# Fitting a minibinder to the acidic and aromatic surface of DMP19

A surface that mixes carboxylates with aromatic rings poses a double problem. A binder has to cover the rings, which favor being shielded from water, without stranding the charged and polar groups beside them. That was the task at this largely helical site on a DNA mimic protein DMP19 C-terminal domain-containing protein from Neisseriaceae.

The target sequence was: MKPIPRNESETDEQFVYTLADRCFAYLERHGEDAGEKLTDEQHTLMAYVFLDSQVQEGGFLQLIATGYGDYIFANPLADSLRRWKIKPTPKILDQVKTLYQRYGAEIEELAGQGSGLEDIRRRYGIFEELDGEYYEASESDIQAVAEYIENEWPKFADLPE

The starting design, a minibinder of 84 residues, was: SRRNLMRDPFVYLLHPAFDPRRRRTREEIDRLLDALVRVADARGADEVRRHIEELRRLSLEEIEEVIIAKQAVLLRLWREVQAR

In the starting model, the binder's first helix lay across the target's Phe24, Phe50, Tyr68 and Tyr71, while the flanking loops and the fourth helix brought arginines to nearby acids. Each trial altered the running best and was compared with it. All structures and outcomes described here were computed from predictions of the interface, and none was measured.

## The first helix and the loop before it

The first trial made the change Tyr12→Leu in the binder's first helix, where the tyrosine had rested against the target's Phe24 and Leu27. With this change, the binder was predicted to bind less strongly, so the starting design stayed. The variant could not be placed reliably, leaving the leucine's contacts unknown. Hydrophobic character alone was apparently not enough here, and reach or a polar tip may have mattered.

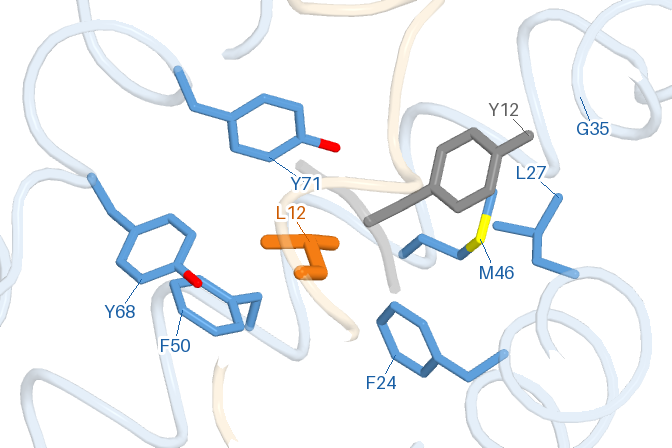
Tyr12→Leu, with the old side chain in gray, the new one in orange and target residues including Phe24, Leu27 and Met46 in blue. Each close-up shows one of several predicted models, with close polar atoms joined by dashes; the text follows the consensus of the predictions, so the two can differ.

Next came Leu14→Gln, at a position in the same helix that only grazed the target's Tyr68. For predicted binding, the change was detrimental, and it was dropped. No dependable arrangement of the complex emerged, so contacts could not explain the loss. The leucine may have helped to seat the helix or support the binder's fold.

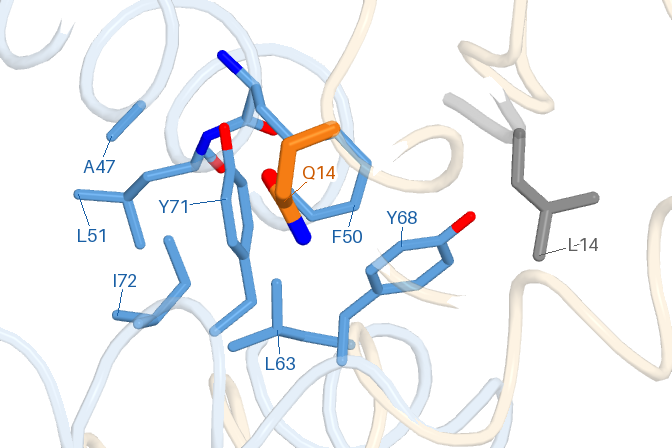
Leu14→Gln, with the variant laid onto the earlier design's pose, near the target's Phe50, Tyr68 and Tyr71.

In the preceding loop, Leu5→Val shortened a side chain that lay against the target's Asp70. The binder bearing it was expected to stick about as well as the running best, which was retained. Valine touched the target's Tyr71 and Asn75 instead, and binder Met6 gained packing against target His43 and Thr44. The loop seemed to have traded one modest set of contacts for another.

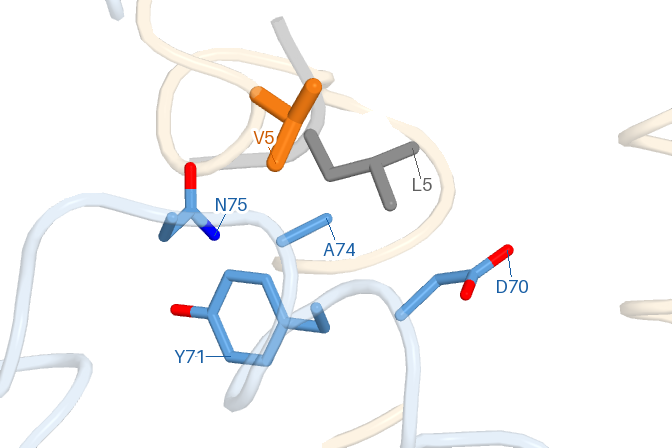
Leu5→Val beside the target's Asp70, Tyr71, Ala74 and Asn75.

## The aromatic patch and its acidic rim

His15→Phe replaced a first-helix ring that leaned on the target's Phe50. The complex was predicted to form more readily, and this variant became the running best. Phenylalanine reached the target's Phe24 and Ser53 as well as Phe50. Binder Asp19 also gained a hydrogen bond to target Ser53, and binder Gln71 settled against target Tyr68. In this design, the larger ring probably covered the aromatic patch more fully.

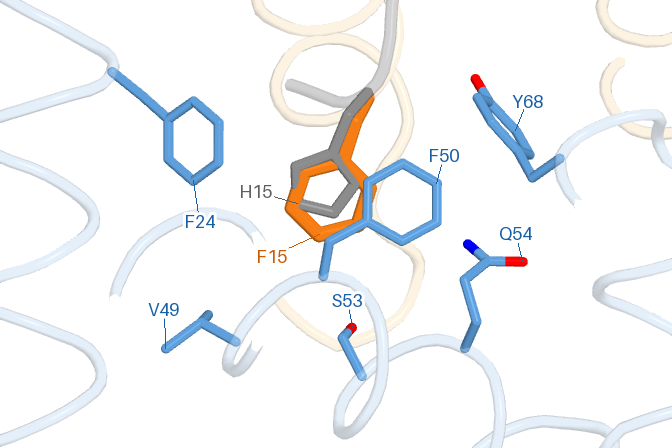
His15→Phe among the target's Phe24, Phe50, Ser53 and Tyr68.

On the fourth helix, Arg79→Phe replaced a residue that formed a salt bridge with the target's Glu108 and a hydrogen bond to the backbone of its Gly67. So altered, the binder was predicted to bind far less strongly, and arginine stayed. The model offered no trustworthy placement for the variant. A phenyl ring has neither a positive charge nor a hydrogen bond donor, which likely made it a poor partner for this acidic rim.

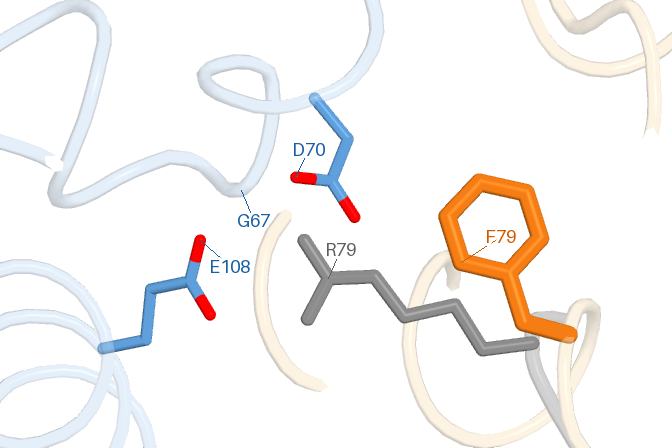
Arg79→Phe near the target's Gly67, Asp70 and Glu108.

Pro16→Ala altered a first-helix residue that touched the target's Phe24. The computed effect on binding was beneficial, and the change was carried forward. Alanine kept that contact, while binder Pro9 and Val39 met target Gly31 and binder Tyr12 gained a hydrogen bond to the backbone of target His43. Proline lacks the amide hydrogen that a regular helix uses, so alanine may have let the helix settle into a better position.

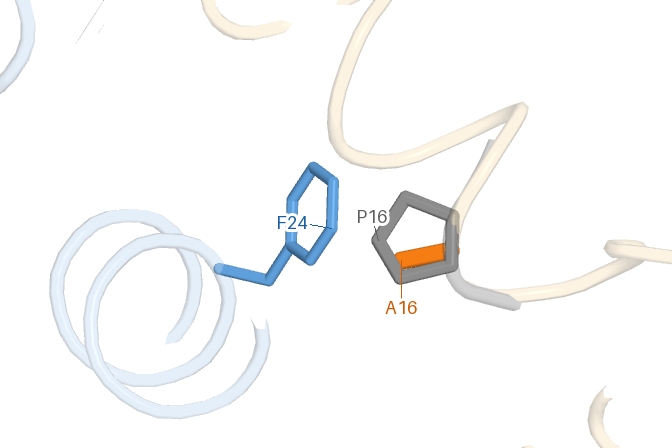
Pro16→Ala next to the target's Phe24.

## The fourth helix and the charged loops

Gln71→Arg changed a fourth-helix residue that lay against the target's Thr66 and Tyr68 and hydrogen-bonded to the latter. This binder was predicted to stick worse than the running best and was set aside. Arginine touched both residues but lost the hydrogen bond. Elsewhere, binder Val11 gained target Phe50, and binder Pro9 left target Gly31. Glutamine's length and neutral amide probably suited the tyrosine better.

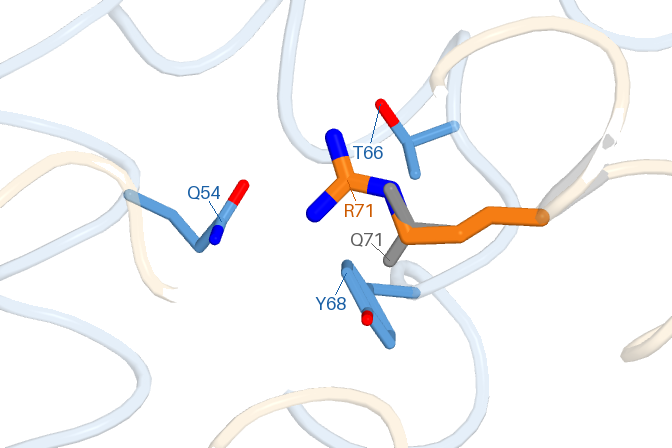
Gln71→Arg with the target's Gln54, Thr66 and Tyr68.

Arg7→Lys exchanged one cation for another in the loop before the first helix. The arginine had formed a salt bridge with the target's Asp40, and had both touched and hydrogen-bonded to its His43. The modelled complex formed about as readily, so the running best stood. Lysine kept the salt bridge and the packing without the hydrogen bond, suggesting that charge on a long side chain did most of the work.

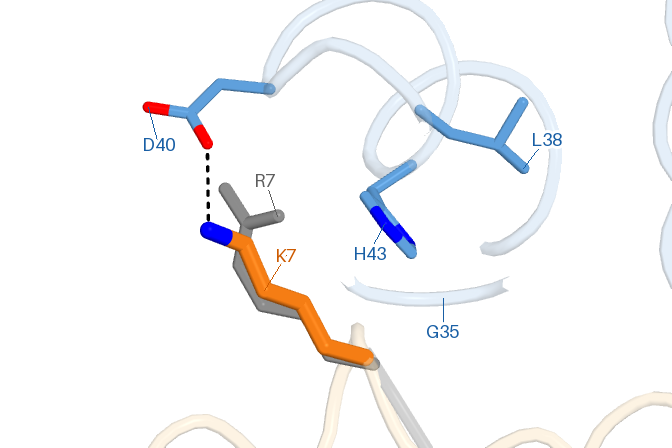
Arg7→Lys near the target's Gly35, Leu38, Asp40 and His43.

Leu75→Arg put a charge on the fourth helix where leucine had covered the target's Gly67, Tyr68 and Tyr71. The variant was predicted to bind about as strongly and was not adopted. Arginine stayed against Gly67 and Tyr68, adding a hydrogen bond to the Gly67 backbone and a salt bridge with target Asp70. Those gains may have been offset by the cost of ordering a flexible side chain and stripping away some of its water.

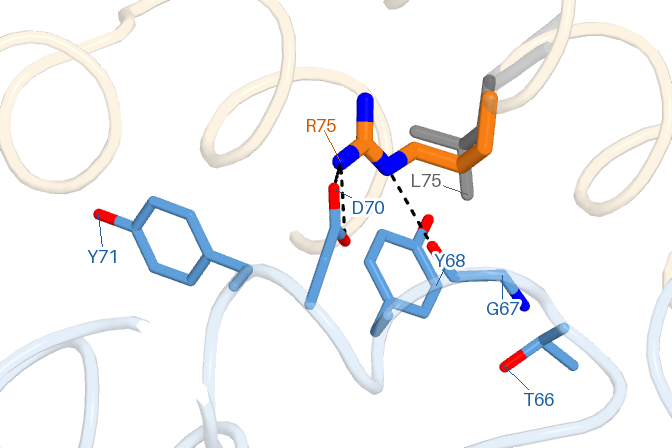
Leu75→Arg beside the target's Gly67, Tyr68, Asp70 and Tyr71.

Arg24→Lys affected a binder loop residue that only brushed the target's Asp21. For predicted binding it was neutral, and arginine was retained. Lysine found no lasting partner on the target, consistent with a position too peripheral for this conservative swap to matter.

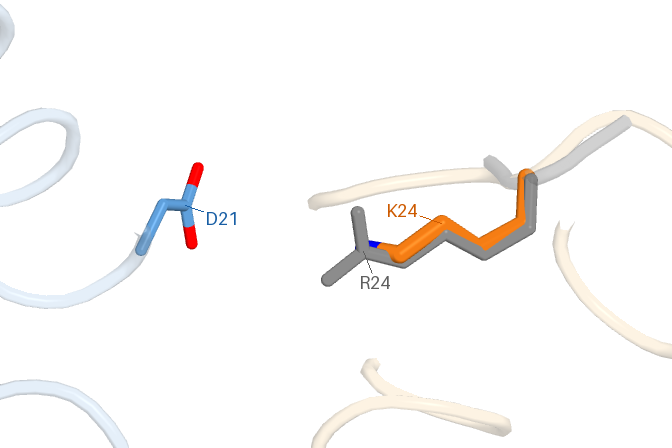
Arg24→Lys near the target's Asp21.

## The binding face of the first helix

Phe15→Arg replaced the binder ring that sat against the target's Phe24, Phe50 and Ser53. The resulting binder was expected to stick far worse than the running best, and it was discarded. Arginine still touched Phe24 and Phe50, and it gained packing and a backbone hydrogen bond with target Tyr68, but it formed no salt bridge. Binder Leu13 and Ala16 lost their contacts with target Leu27 and Phe24, respectively. An unpaired charge among these rings probably cost more than the new contacts returned.

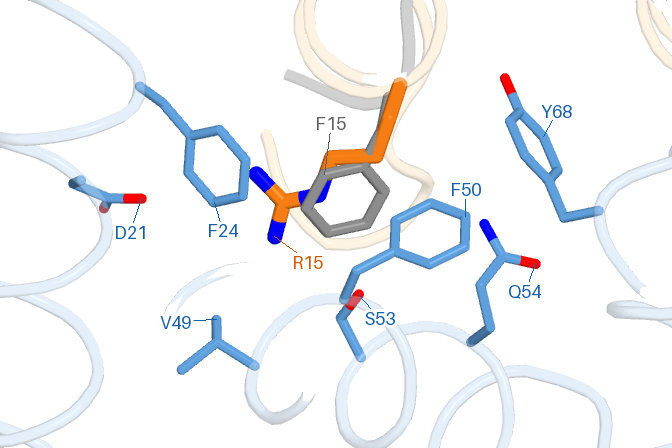
Phe15→Arg among the target's Phe24, Phe50, Ser53 and Tyr68.

Tyr12→Gln changed a residue that by then touched the target's Phe24, Leu27 and Met46 and hydrogen-bonded to its His43 backbone. The complex was predicted to form more readily, making this the running best. Glutamine lay against target Phe24, Leu27 and Tyr71 and made a hydrogen bond to His43. In the nearby loop, the backbone of binder Met6 bonded to target Asn75, and binder Arg7 bonded to the backbone of target Gly35. A slim side chain with a polar tip seemed to fit this spot, offering hydrogen bonds that leucine could not, with less bulk than tyrosine.

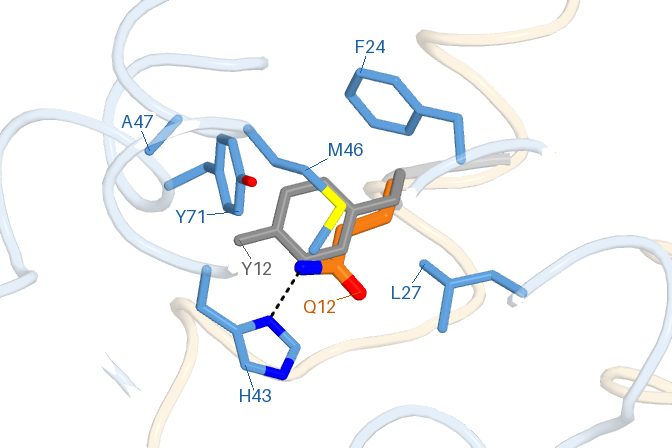
Tyr12→Gln with the target's Phe24, Leu27, His43 and Tyr71.

## The two helices around the target's Tyr68

Phe15→His/Leu75→Asn changed both helices at once. Phe15 had touched the target's Phe24, Phe50, Ser53 and Tyr68, with a backbone hydrogen bond to Tyr68, while Leu75 had rested on its Gly67 and Tyr68. With this pair, the binder was predicted to bind more strongly, and both changes were kept.

Histidine preserved the aromatic contacts and the backbone bond, and added a hydrogen bond to target Gln54. Asparagine kept leucine's contacts and bonded to the backbone of target Thr66, while binder Gln12 gained a hydrogen bond to target Tyr71. Neither change was tested alone in this design, so neither could take the credit. Histidine had lost to phenylalanine earlier, so the intervening changes may have improved its fit, or asparagine may have outweighed its cost.

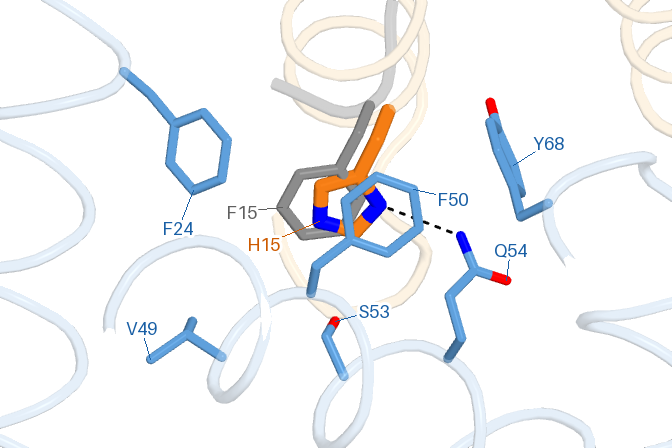
Phe15→His among the target's Phe24, Phe50, Gln54 and Tyr68.

Leu13→Trp/Gln71→Asn enlarged one side chain and shortened another. Leu13 had touched the target's Leu27 and Glu28, and Gln71 had met its Thr66 and Tyr68, hydrogen-bonding to the tyrosine. The pair was strongly detrimental to predicted binding and was dropped. Tryptophan spread over target Leu27, Gly31 and Glu32 and bonded to the Leu27 backbone, while asparagine kept only Thr66. Binder Gln12 lost target Phe24, and binder His15 lost target Gln54. The bulky indole may have displaced the first helix, and the shorter amide may have fallen short of Tyr68, but their shares of the loss could not be separated.

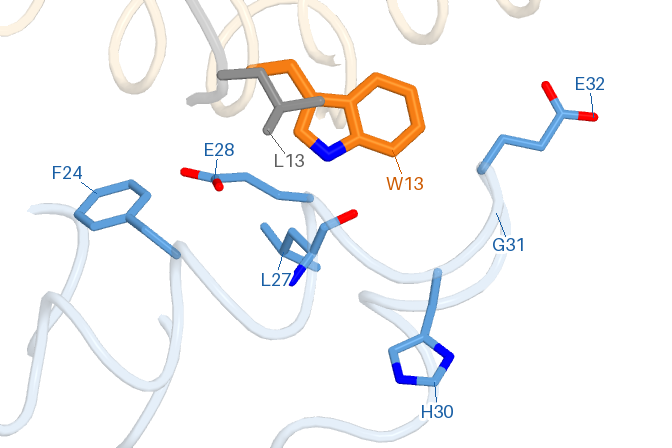
Leu13→Trp beside the target's Leu27, Glu28, Gly31 and Glu32.

Ala72→Ser/Asn75→Phe altered neighboring turns of the fourth helix. Ala72 had nestled against the target's Thr66 and Ala111, with a backbone-to-backbone hydrogen bond to Thr66. Asn75 had bonded to the same residue's backbone and touched target Gly67 and Tyr68. The binder bearing both changes was predicted to stick worse than the running best, which stayed.

Serine kept the backbone bond and added one to the backbone of target Glu108, but lost alanine's packing. Phenylalanine covered Thr66, Gly67 and Tyr68 without asparagine's hydrogen bond. On the first helix, binder Gln12 and His15 lost their bonds to target Tyr71 and Gln54, and binder Val11 left target Phe50. Either change, or both, may have shifted how the binder sat.

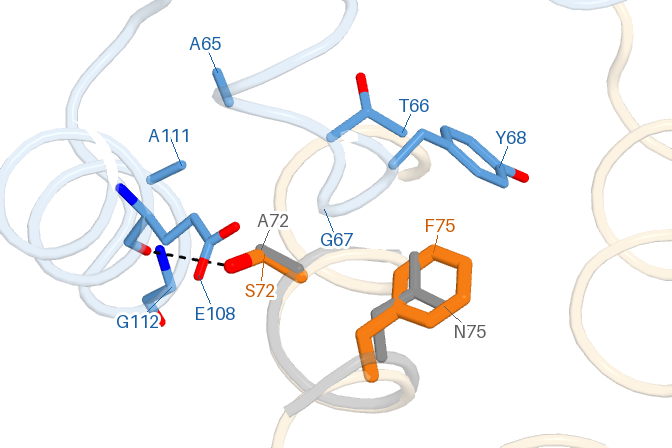
Ala72→Ser/Asn75→Phe near the target's Thr66, Gly67, Tyr68, Glu108 and Ala111.

## What the interface favored

The best design overall came from the Phe15→His/Leu75→Asn trial. Because position 15 had returned to histidine, it differed from the start only by Tyr12→Gln/Pro16→Ala/Leu75→Asn. Its predicted binding was far better than that of the starting design, and its interface was modelled with confidence.

Its sequence was: SRRNLMRDPFVQLLHAAFDPRRRRTREEIDRLLDALVRVADARGADEVRRHIEELRRLSLEEIEEVIIAKQAVLNRLWREVQAR

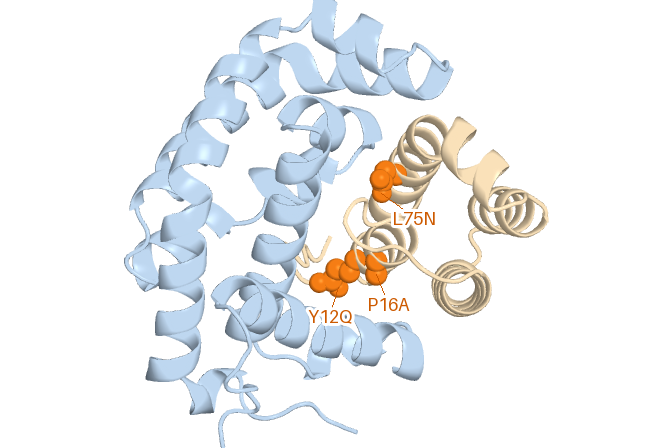
The whole final complex, with the target in pale blue, the binder in pale orange and the side chains that differ from the start as orange spheres.

The predictions favored a first helix that covered the target's aromatic patch while hydrogen-bonding to its edges. On the binder, that meant glutamine at 12, an uncharged ring at 15 and alanine over proline at 16, with Val11, Leu13 and Leu14 supplying hydrophobic contacts. On the fourth helix, the favored combination was glutamine at 71 to reach target Tyr68, with a small Ala72 and a polar Asn75 against target Thr66.

Around the rim, the models favored positive charges with acidic partners: binder Arg79 by target Asp70 and Glu108, and either arginine or lysine at 7 by target Asp40. Binder Arg21 paired with target Glu13, Asp52 and Glu57, although it was never varied, and positions 5 and 24 tolerated conservative swaps. The predictions argued against arginine at 15 or 71, leucine at 12, glutamine at 14 and phenylalanine at 79. They also cautioned against bulky rings at 13 and 75, though each was tried only alongside another change.